Biochemist: The target is a thioesterase superfamily protein from Chloroflexota: MPEGESRPLLIERPIVVRTYDIDFAHIVHNIVYFRWLEDLRSEILAGVLPIEEILATGISPILTRSEIDYRRPVRIGDGVVGRMWVAALSRTRWTLAAEIVVDGQVCAAARQSGYFADLKTLRAARVPERLRRAWESV

The starting minibinder is: GEDESNRKVPLEVSVEISPFQRMVMRFEKFSAASVAEAILSLGPKTATLRNERGERETIEVPRLSREEVLERILAFA

The predicted pose of the binder on its target:
Amino acid sequence: MPEGESRPLLIERPIVVRTYDIDFAHIVHNIVYFRWLEDLRSEILAGVLPIEEILATGISPILTRSEIDYRRPVRIGDGVVGRMWVAALSRTRWTLAAEIVVDGQVCAAARQSGYFADLKTLRAARVPERLRRAWESV
Amino acid sequence: GEDESNRKVPLEVSVEISPFQRMVMRFEKFSAASVAEAILSLGPKTATLRNERGERETIEVPRLSREEVLERILAFA
Repeated sequence: MPEGESRPLLIERPIVVRTYDIDFAHIVHNIVYFRWLEDLRSEILAGVLPIEEILATGISPILTRSEIDYRRPVRIGDGVVGRMWVAALSRTRWTLAAEIVVDGQVCAAARQSGYFADLKTLRAARVPERLRRAWESV
Repeated sequence: GEDESNRKVPLEVSVEISPFQRMVMRFEKFSAASVAEAILSLGPKTATLRNERGERETIEVPRLSREEVLERILAFA
């Protein structure tokens, strides 16, 4: 793995596995992972593009693709950490990468991507300058 | 348990959540039951399965029961 800051805008958050997240096989339902990813995306966005600014400009990220590799199950009682970072930005598009980690082992790895849209016109919009500057400075 | 539903089935599942969103799930150490539940919880119109040999099969999820989805996964994987 590359040394240094190869994962721009990285966040790491503890994730609580709830009893209602568990299926009859005592593992986390795989749909729950998508809720975890959504929470992480919201955290990243809050850190670089406050909701007030989104409301003022009308520019919002739109998710169009999710890929997830389920490598091994997460179980009740596991100490789970979610990692997410901004893997790439283009003019209008974004890519996030994520890992669901238990005891230092990546149990699931994901990529989610999409673009930014102007909600007033419904057209693609440039990645907001605040996000681009933050991404380039790390 | 010990039945076929607990058999580990390496499998890729691709679904179109809406005209604007696609999802690809790749399962490594997960049972056929877990894979079936994933598909059913998402509730797509179709799901395309791909096994380790690269073979593909598309199933029409709303026309199948939980047991039929599981059976298709076990037969295909």

Structural biologist: All structures and binding outcomes here are computational estimates, not measurements.

Biochemist: What do the binder replacements Q21F, F27L, A38Y and S41M do?

Structural biologist: On the target, our Gln21 touches Leu63 and Thr64, our Phe27 Asn30 and Tyr70, our Ala38 Asn30, and our Ser41 Ile31. Predicted binding is greatly reduced. No reliable pose emerges to explain why, and the start remains the incumbent.

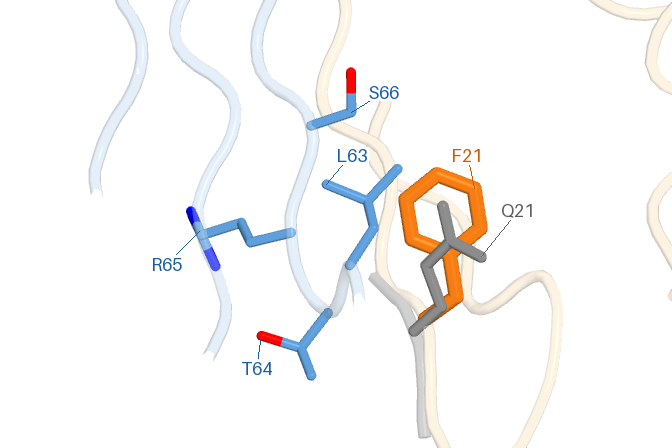
Q21F, with the old side chain gray, the new orange, and target Leu63 through Ser66 blue. These views use one predicted model apiece and draw its polar contacts as dashes; a bond that most other predictions lack is treated as absent in the text.

Biochemist: And R22G, V24L, E28N and L42K?

Structural biologist: Binder Arg22, Val24 and Glu28 pair backbone to backbone with the target strand from Thr64 to Tyr70, while Leu42 meets target Ile31. This candidate scores far below the incumbent. Its placement is uncertain; flexible glycine may weaken the pairing.

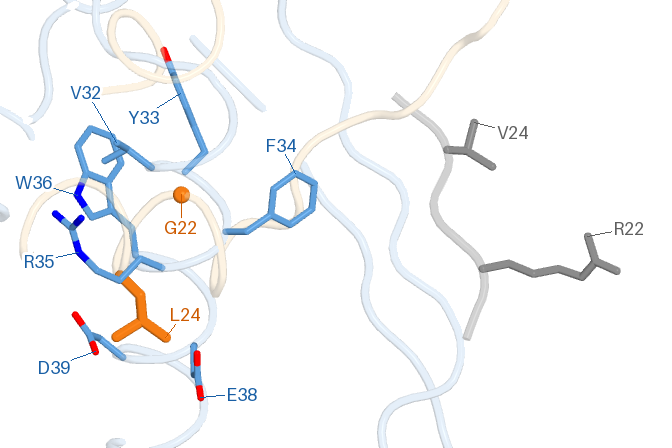
V24L and R22G, superposed, with target Val32 through Trp36.

Biochemist: What about V24A with L42Y?

Structural biologist: Val24 rests against target Glu67, and Leu42, from a helix, against target Ile31. Predicted binding is sharply reduced, without a dependable pose. Alanine favors strands less than valine does, which may contribute.

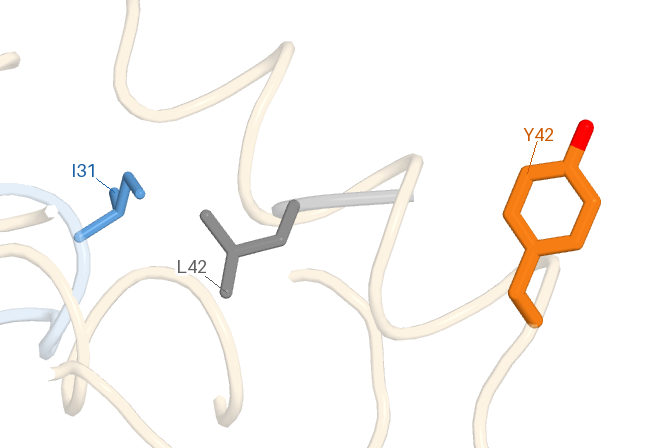
L42Y, superposed, with target Ile31.

Biochemist: R22K, F27D, F30N and R66M?

Structural biologist: Arg22 pairs with the target strand, Phe27 and Phe30 both contact target Tyr70, and binder Arg66 grazes target Phe24. The candidate scores far below the incumbent. Its position is unresolved, possibly because polar groups cannot replace the aromatic packing.

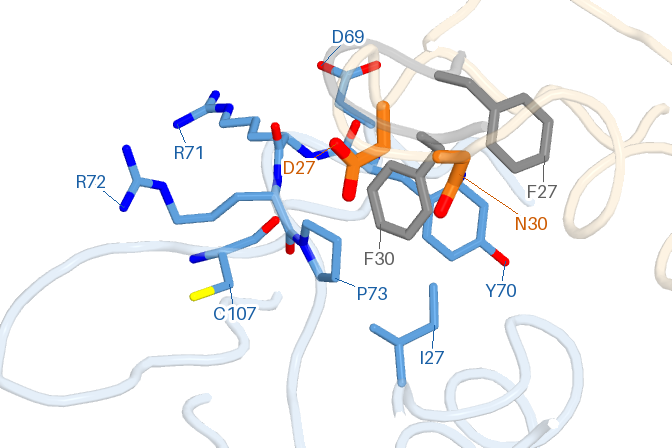
F30N and F27D, superposed, with target Ile27 and Asp69 through Pro73.

Biochemist: How do M23Y, R26K, S34T and L42M fare?

Structural biologist: Arg26 forms salt bridges with target Glu67 and Asp69. Met23 touches target Phe34, Leu42 touches target Ile31, and Ser34 skims target Asp23 and Ile27. Predicted binding is reduced. Tyr23 adds target Ser66, but Lys26 loses both bridges and Met42 packs loosely, either a plausible cost.

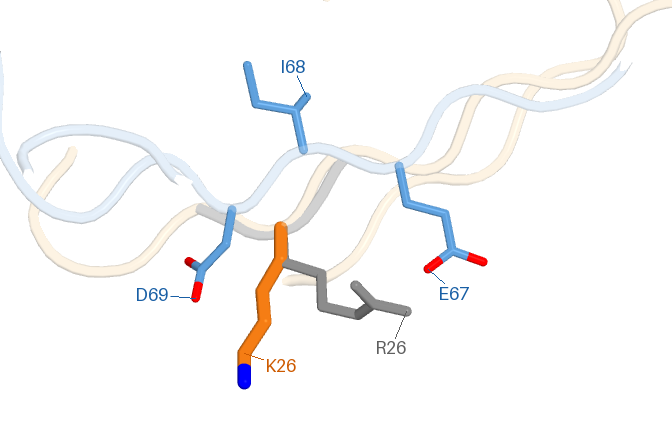
R26K with target Glu67, Ile68 and Asp69.

Biochemist: And Q21R, M25G, R26A and E28K?

Structural biologist: The originals line the target from Leu63 to Arg71, with binder Met25 against target Phe34, Ile68 and Tyr70. Predicted binding is greatly reduced, and no trustworthy complex forms. Losing hydrophobic packing and salt bridges together is probably costly.

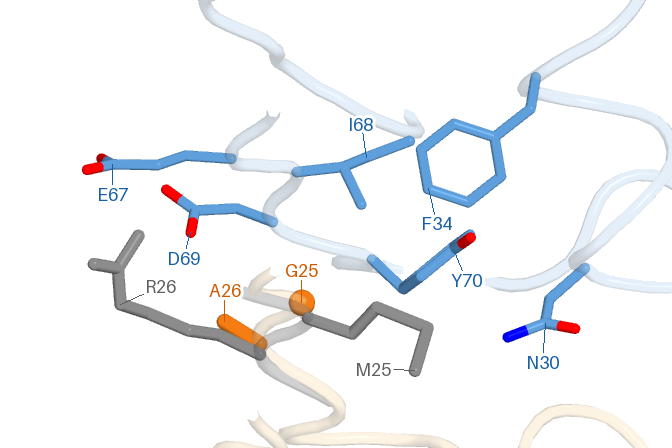
R26A and M25G, superposed, with target Phe34 and Glu67 through Tyr70.

Biochemist: F20I, R22V, V24A and F27K?

Structural biologist: Phe20 brushes target Leu63 and Thr64, Arg22 and Val24 pair with the target strand, and Phe27 covers target Tyr70. This scores far below the incumbent. Without a credible pose, the cause stays open.

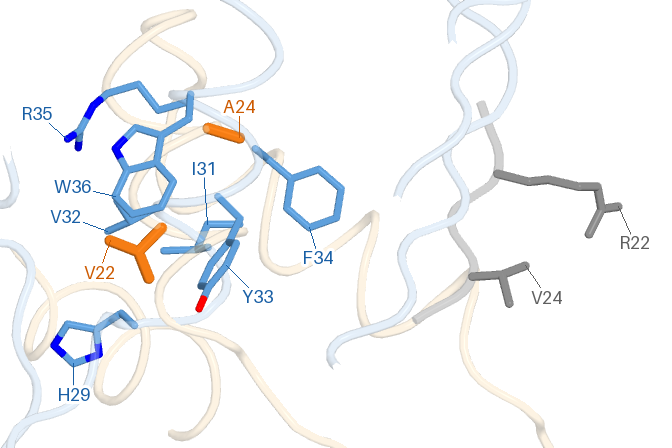
V24A and R22V, superposed, with target Ile31 through Trp36.

Biochemist: What happens with V24L and E28D?

Structural biologist: Besides pairing, Val24 and Glu28 lean on target Glu67 and Arg71 respectively. Predicted binding is severely reduced, with no settled placement. Both replacements preserve the chemistry but favor strands less, so backbone preference may matter.

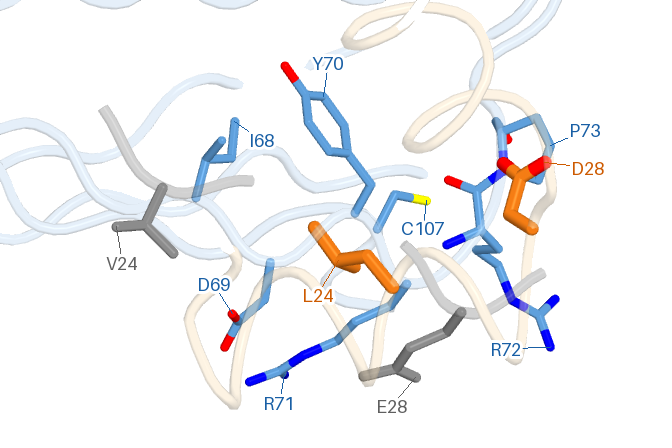
V24L and E28D, superposed, with target Ile68 through Pro73.

Biochemist: And V24D with R26H?

Structural biologist: Both originals contact target Glu67, and Arg26 also bridges to target Asp69. The candidate scores far below the incumbent. Pairing survives, and Asp24 gains a salt bridge to target Arg65, but repulsion from Glu67 and the loss of Arg26's bridges probably outweigh it.

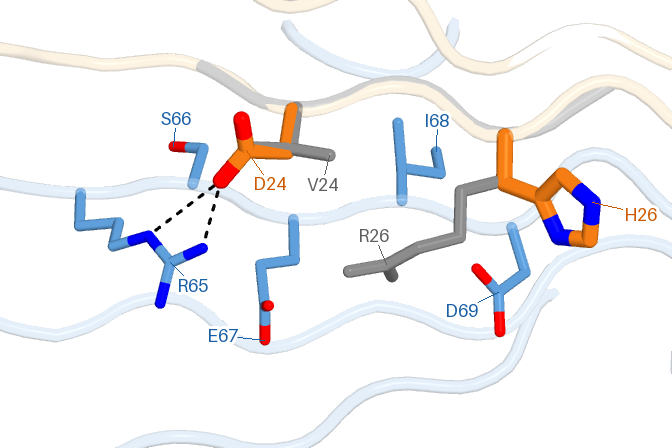
V24D and R26H with target Arg65 through Asp69.

Biochemist: R22S and S34N?

Structural biologist: Arg22 bonds through its backbone to target Thr64 and Ser66; Ser34 skims target Asp23 and Ile27. Predicted binding is essentially unchanged, so the incumbent stays. Ser22 keeps the pairing and hydrogen-bonds to target Arg65, while Asn34 meets target Ile27. The binder's arginine seems dispensable here.

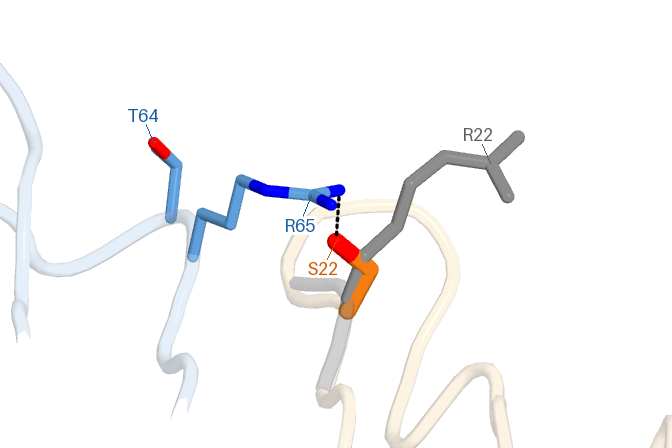
R22S with target Thr64 and Arg65.

Biochemist: What about F20L, F30R, A33G and K45E?

Structural biologist: Phe30 nestles among target Ile27, Tyr70, Arg72 and Pro73, and Ala33 touches target Phe24. Phe20 makes slight contact, Lys45 nothing steady. Predicted binding is greatly reduced. The pose is uncertain, but arginine may suit this site poorly, being beside target Arg72.

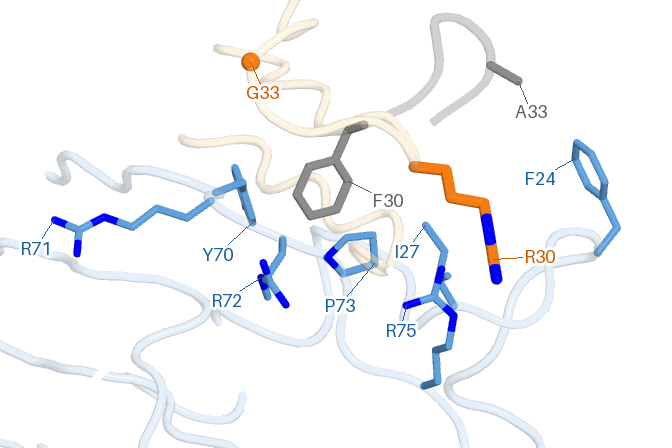
F30R and A33G, superposed, with target Phe24, Ile27 and Tyr70 through Pro73.

Biochemist: And Q21E, R22S, K29G and F30Y?

Structural biologist: Gln21 and Arg22 lie by target Thr64, and Phe30 against target Arg72. Lys29 bonds to target Arg71's backbone but sits near the positive Arg72. Predicted binding is improved, making this the incumbent. Glu21 and Ser22 keep the old contacts, Gly29 makes none, and Tyr30 adds a hydrogen bond to Arg72's backbone. Binder Glu37 and Ser41 also reach target His29. Charge relief and the added bonds may help, though no replacement is isolated.

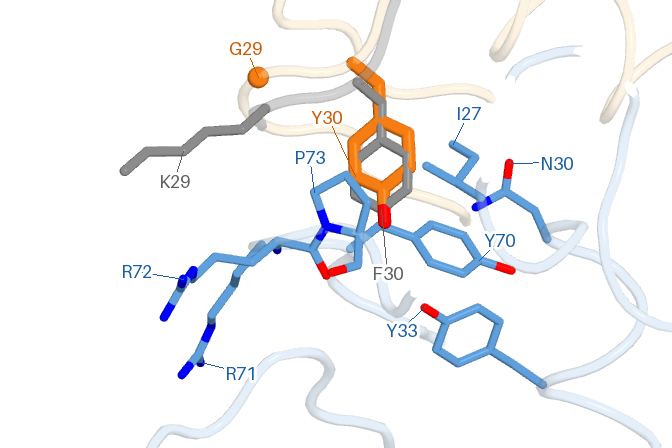
F30Y and K29G with target Ile27 and Tyr70 through Pro73.

Biochemist: From there, V24N and A38H?

Structural biologist: Val24 lies against target Glu67; Ala38 now only grazes target Asn30. This scores far below the incumbent. His38 bonds to Asn30 and Asn24 stays paired, but Arg26's bridge to Glu67, Tyr30's hydrogen bond and Leu42's packing disappear, suggesting a shifted binder.

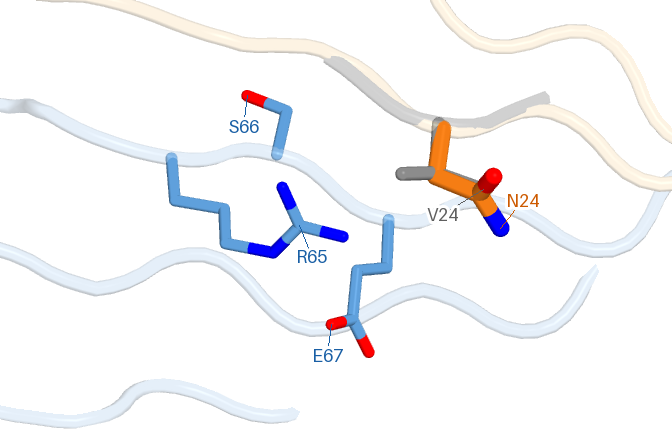
V24N with target Arg65, Ser66 and Glu67.

Biochemist: F20T, V24L, M25I and E28V?

Structural biologist: Phe20 brushes the target strand, and the others pack along target Glu67 to Arg71. Predicted binding is sharply reduced. Pairing persists, but Val28 loses Arg71 and the binder helix loses target His29 and Ile31. Backbone bonds alone appear insufficient.

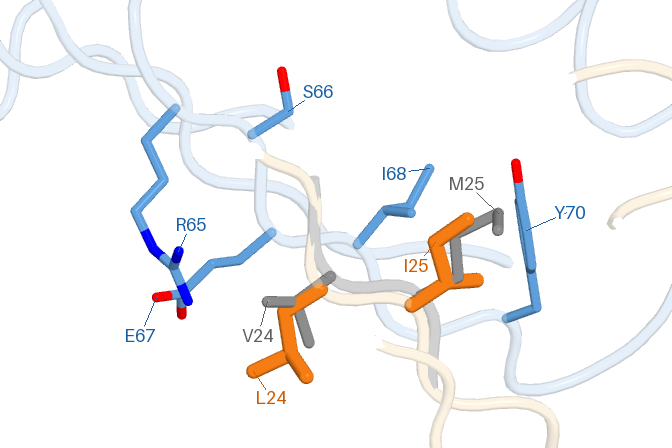
V24L and M25I with target Arg65 through Ile68 and Tyr70.

Biochemist: How about E21A, R26S, F27R and E28D?

Structural biologist: In order, the originals engage target Thr64, Asp69, Tyr70 and Arg71, among others. The candidate scores far below the incumbent and lacks a reliable pose, perhaps from losing salt bridges and an aromatic ring together.

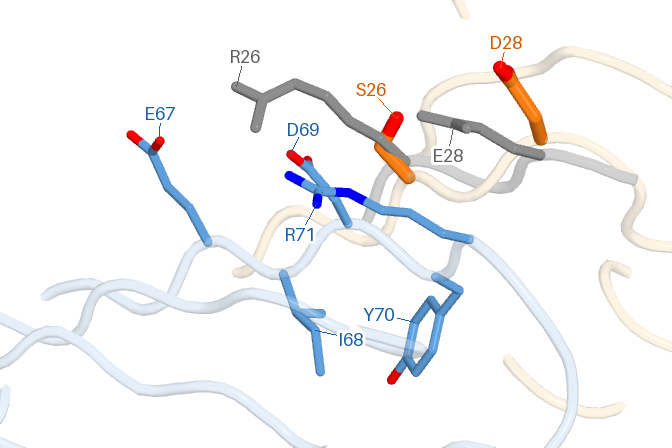
R26S and E28D, superposed, with target Glu67 through Arg71.

Biochemist: And F20M, M23V, Y30E and V35I?

Structural biologist: Phe20 brushes target Leu63, Met23 touches target Phe34, Tyr30 bonds to target Arg72, and Val35 has no steady partner. Predicted binding is about unchanged, and the incumbent stays. Val23 retains Phe34, while Glu30 hardly makes contact. Met20 reaching target Tyr115 and Glu28 bridging to target Arg71 may compensate.

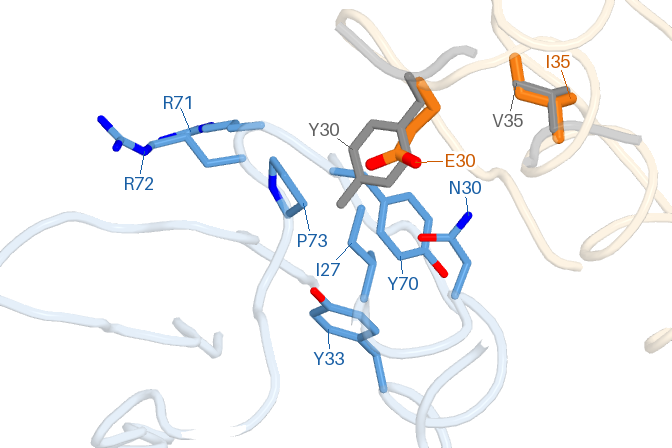
Y30E and V35I with target Ile27 and Tyr70 through Pro73.

Biochemist: S22R, M23I, Y30F and F76L?

Structural biologist: Ser22 pairs with the target strand, Met23 meets target Phe34, Tyr30 bonds to target Arg72, and Phe76 lacks lasting contact. Predicted binding is roughly unchanged, so none is kept. Arg22 nears target Arg65 and Ile23 retains Phe34. Binder Phe30 loses the hydrogen bond but packs more broadly, suggesting that bond is optional.

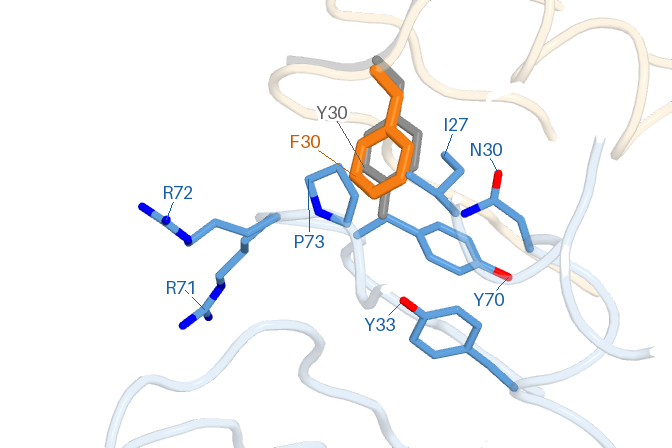
Y30F with target Ile27, Asn30 and Tyr70 through Pro73.

Biochemist: What do F20W and F27Y do?

Structural biologist: Phe20 skims target Leu63 and Thr64; Phe27 rests on target Asn30 and Tyr70. This scores below the incumbent. Both new rings keep those contacts, and binder Tyr30 loses its hydrogen bond, which hardly explains the drop alone.

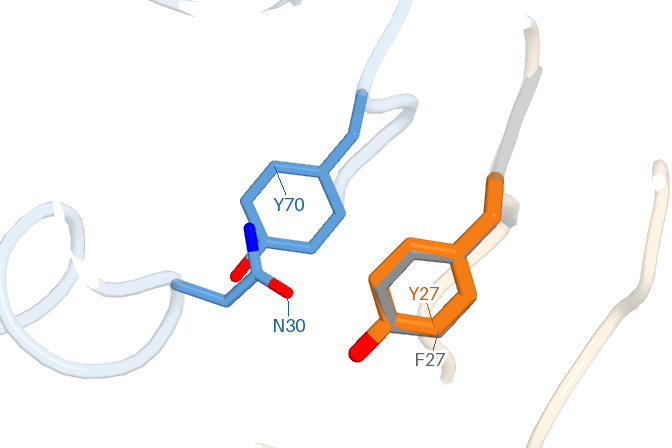
F27Y with target Asn30 and Tyr70.

Biochemist: And S31P with A33G?

Structural biologist: Neither original touches the target steadily in the incumbent. Predicted binding is improved, and both are kept. Pro31 settles against target Ala25 and Ile27, and Gly33 grazes target Phe24. Binder Ser5 gains Phe24 and Ser34 bonds to target Asp23, although target His29 is released. Together, the replacements may fit this target loop more closely.

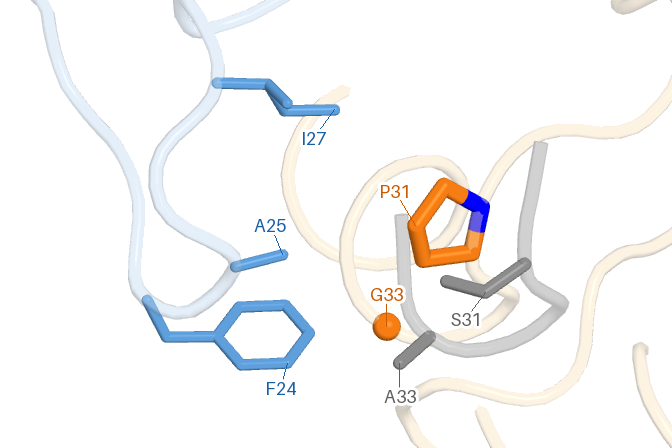
S31P and A33G with target Phe24, Ala25 and Ile27.

Biochemist: Which design is best overall?

Structural biologist: The one carrying Q21E, R22S, K29G, F30Y, S31P and A33G, which scores above the start: GEDESNRKVPLEVSVEISPFESMVMRFEGYPAGSVAEAILSLGPKTATLRNERGERETIEVPRLSREEVLERILAFA

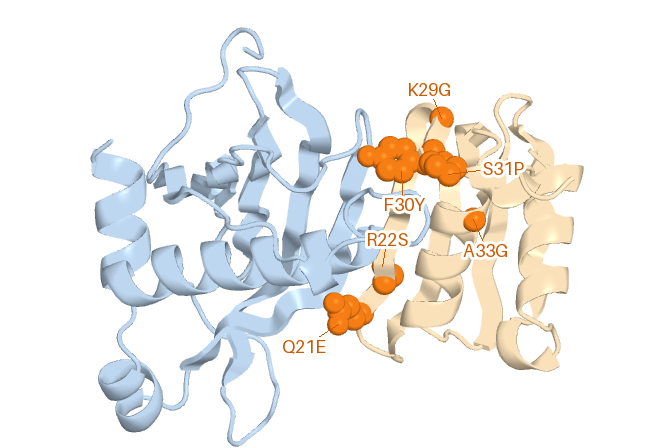
The final complex, target pale blue and binder pale orange, with changed side chains as orange spheres.

Biochemist: What does this target want from a binder?

Structural biologist: The predictions favor a strand paired through binder positions 22, 24, 26 and 28 with target Thr64 to Tyr70. Along it, they favor strand-forming Val24, Arg26 for target Glu67 and Asp69, and Glu28 beside target Arg71. Position 22 accepts serine or arginine.

Hydrophobic side chains supply the packing: methionine, valine or isoleucine at 23 against target Phe34, Met25 and Phe27 around target Tyr70, and Leu42 on target Ile31. Tyrosine or phenylalanine at 30, and Pro31 with Gly33, suit the target's loops.

The predictions disfavor replacing binder Val24, Met25, Arg26, Phe27, Glu28 or Leu42, even conservatively. Every candidate doing so scores below its incumbent, although each carries several replacements, so individual blame remains an inference.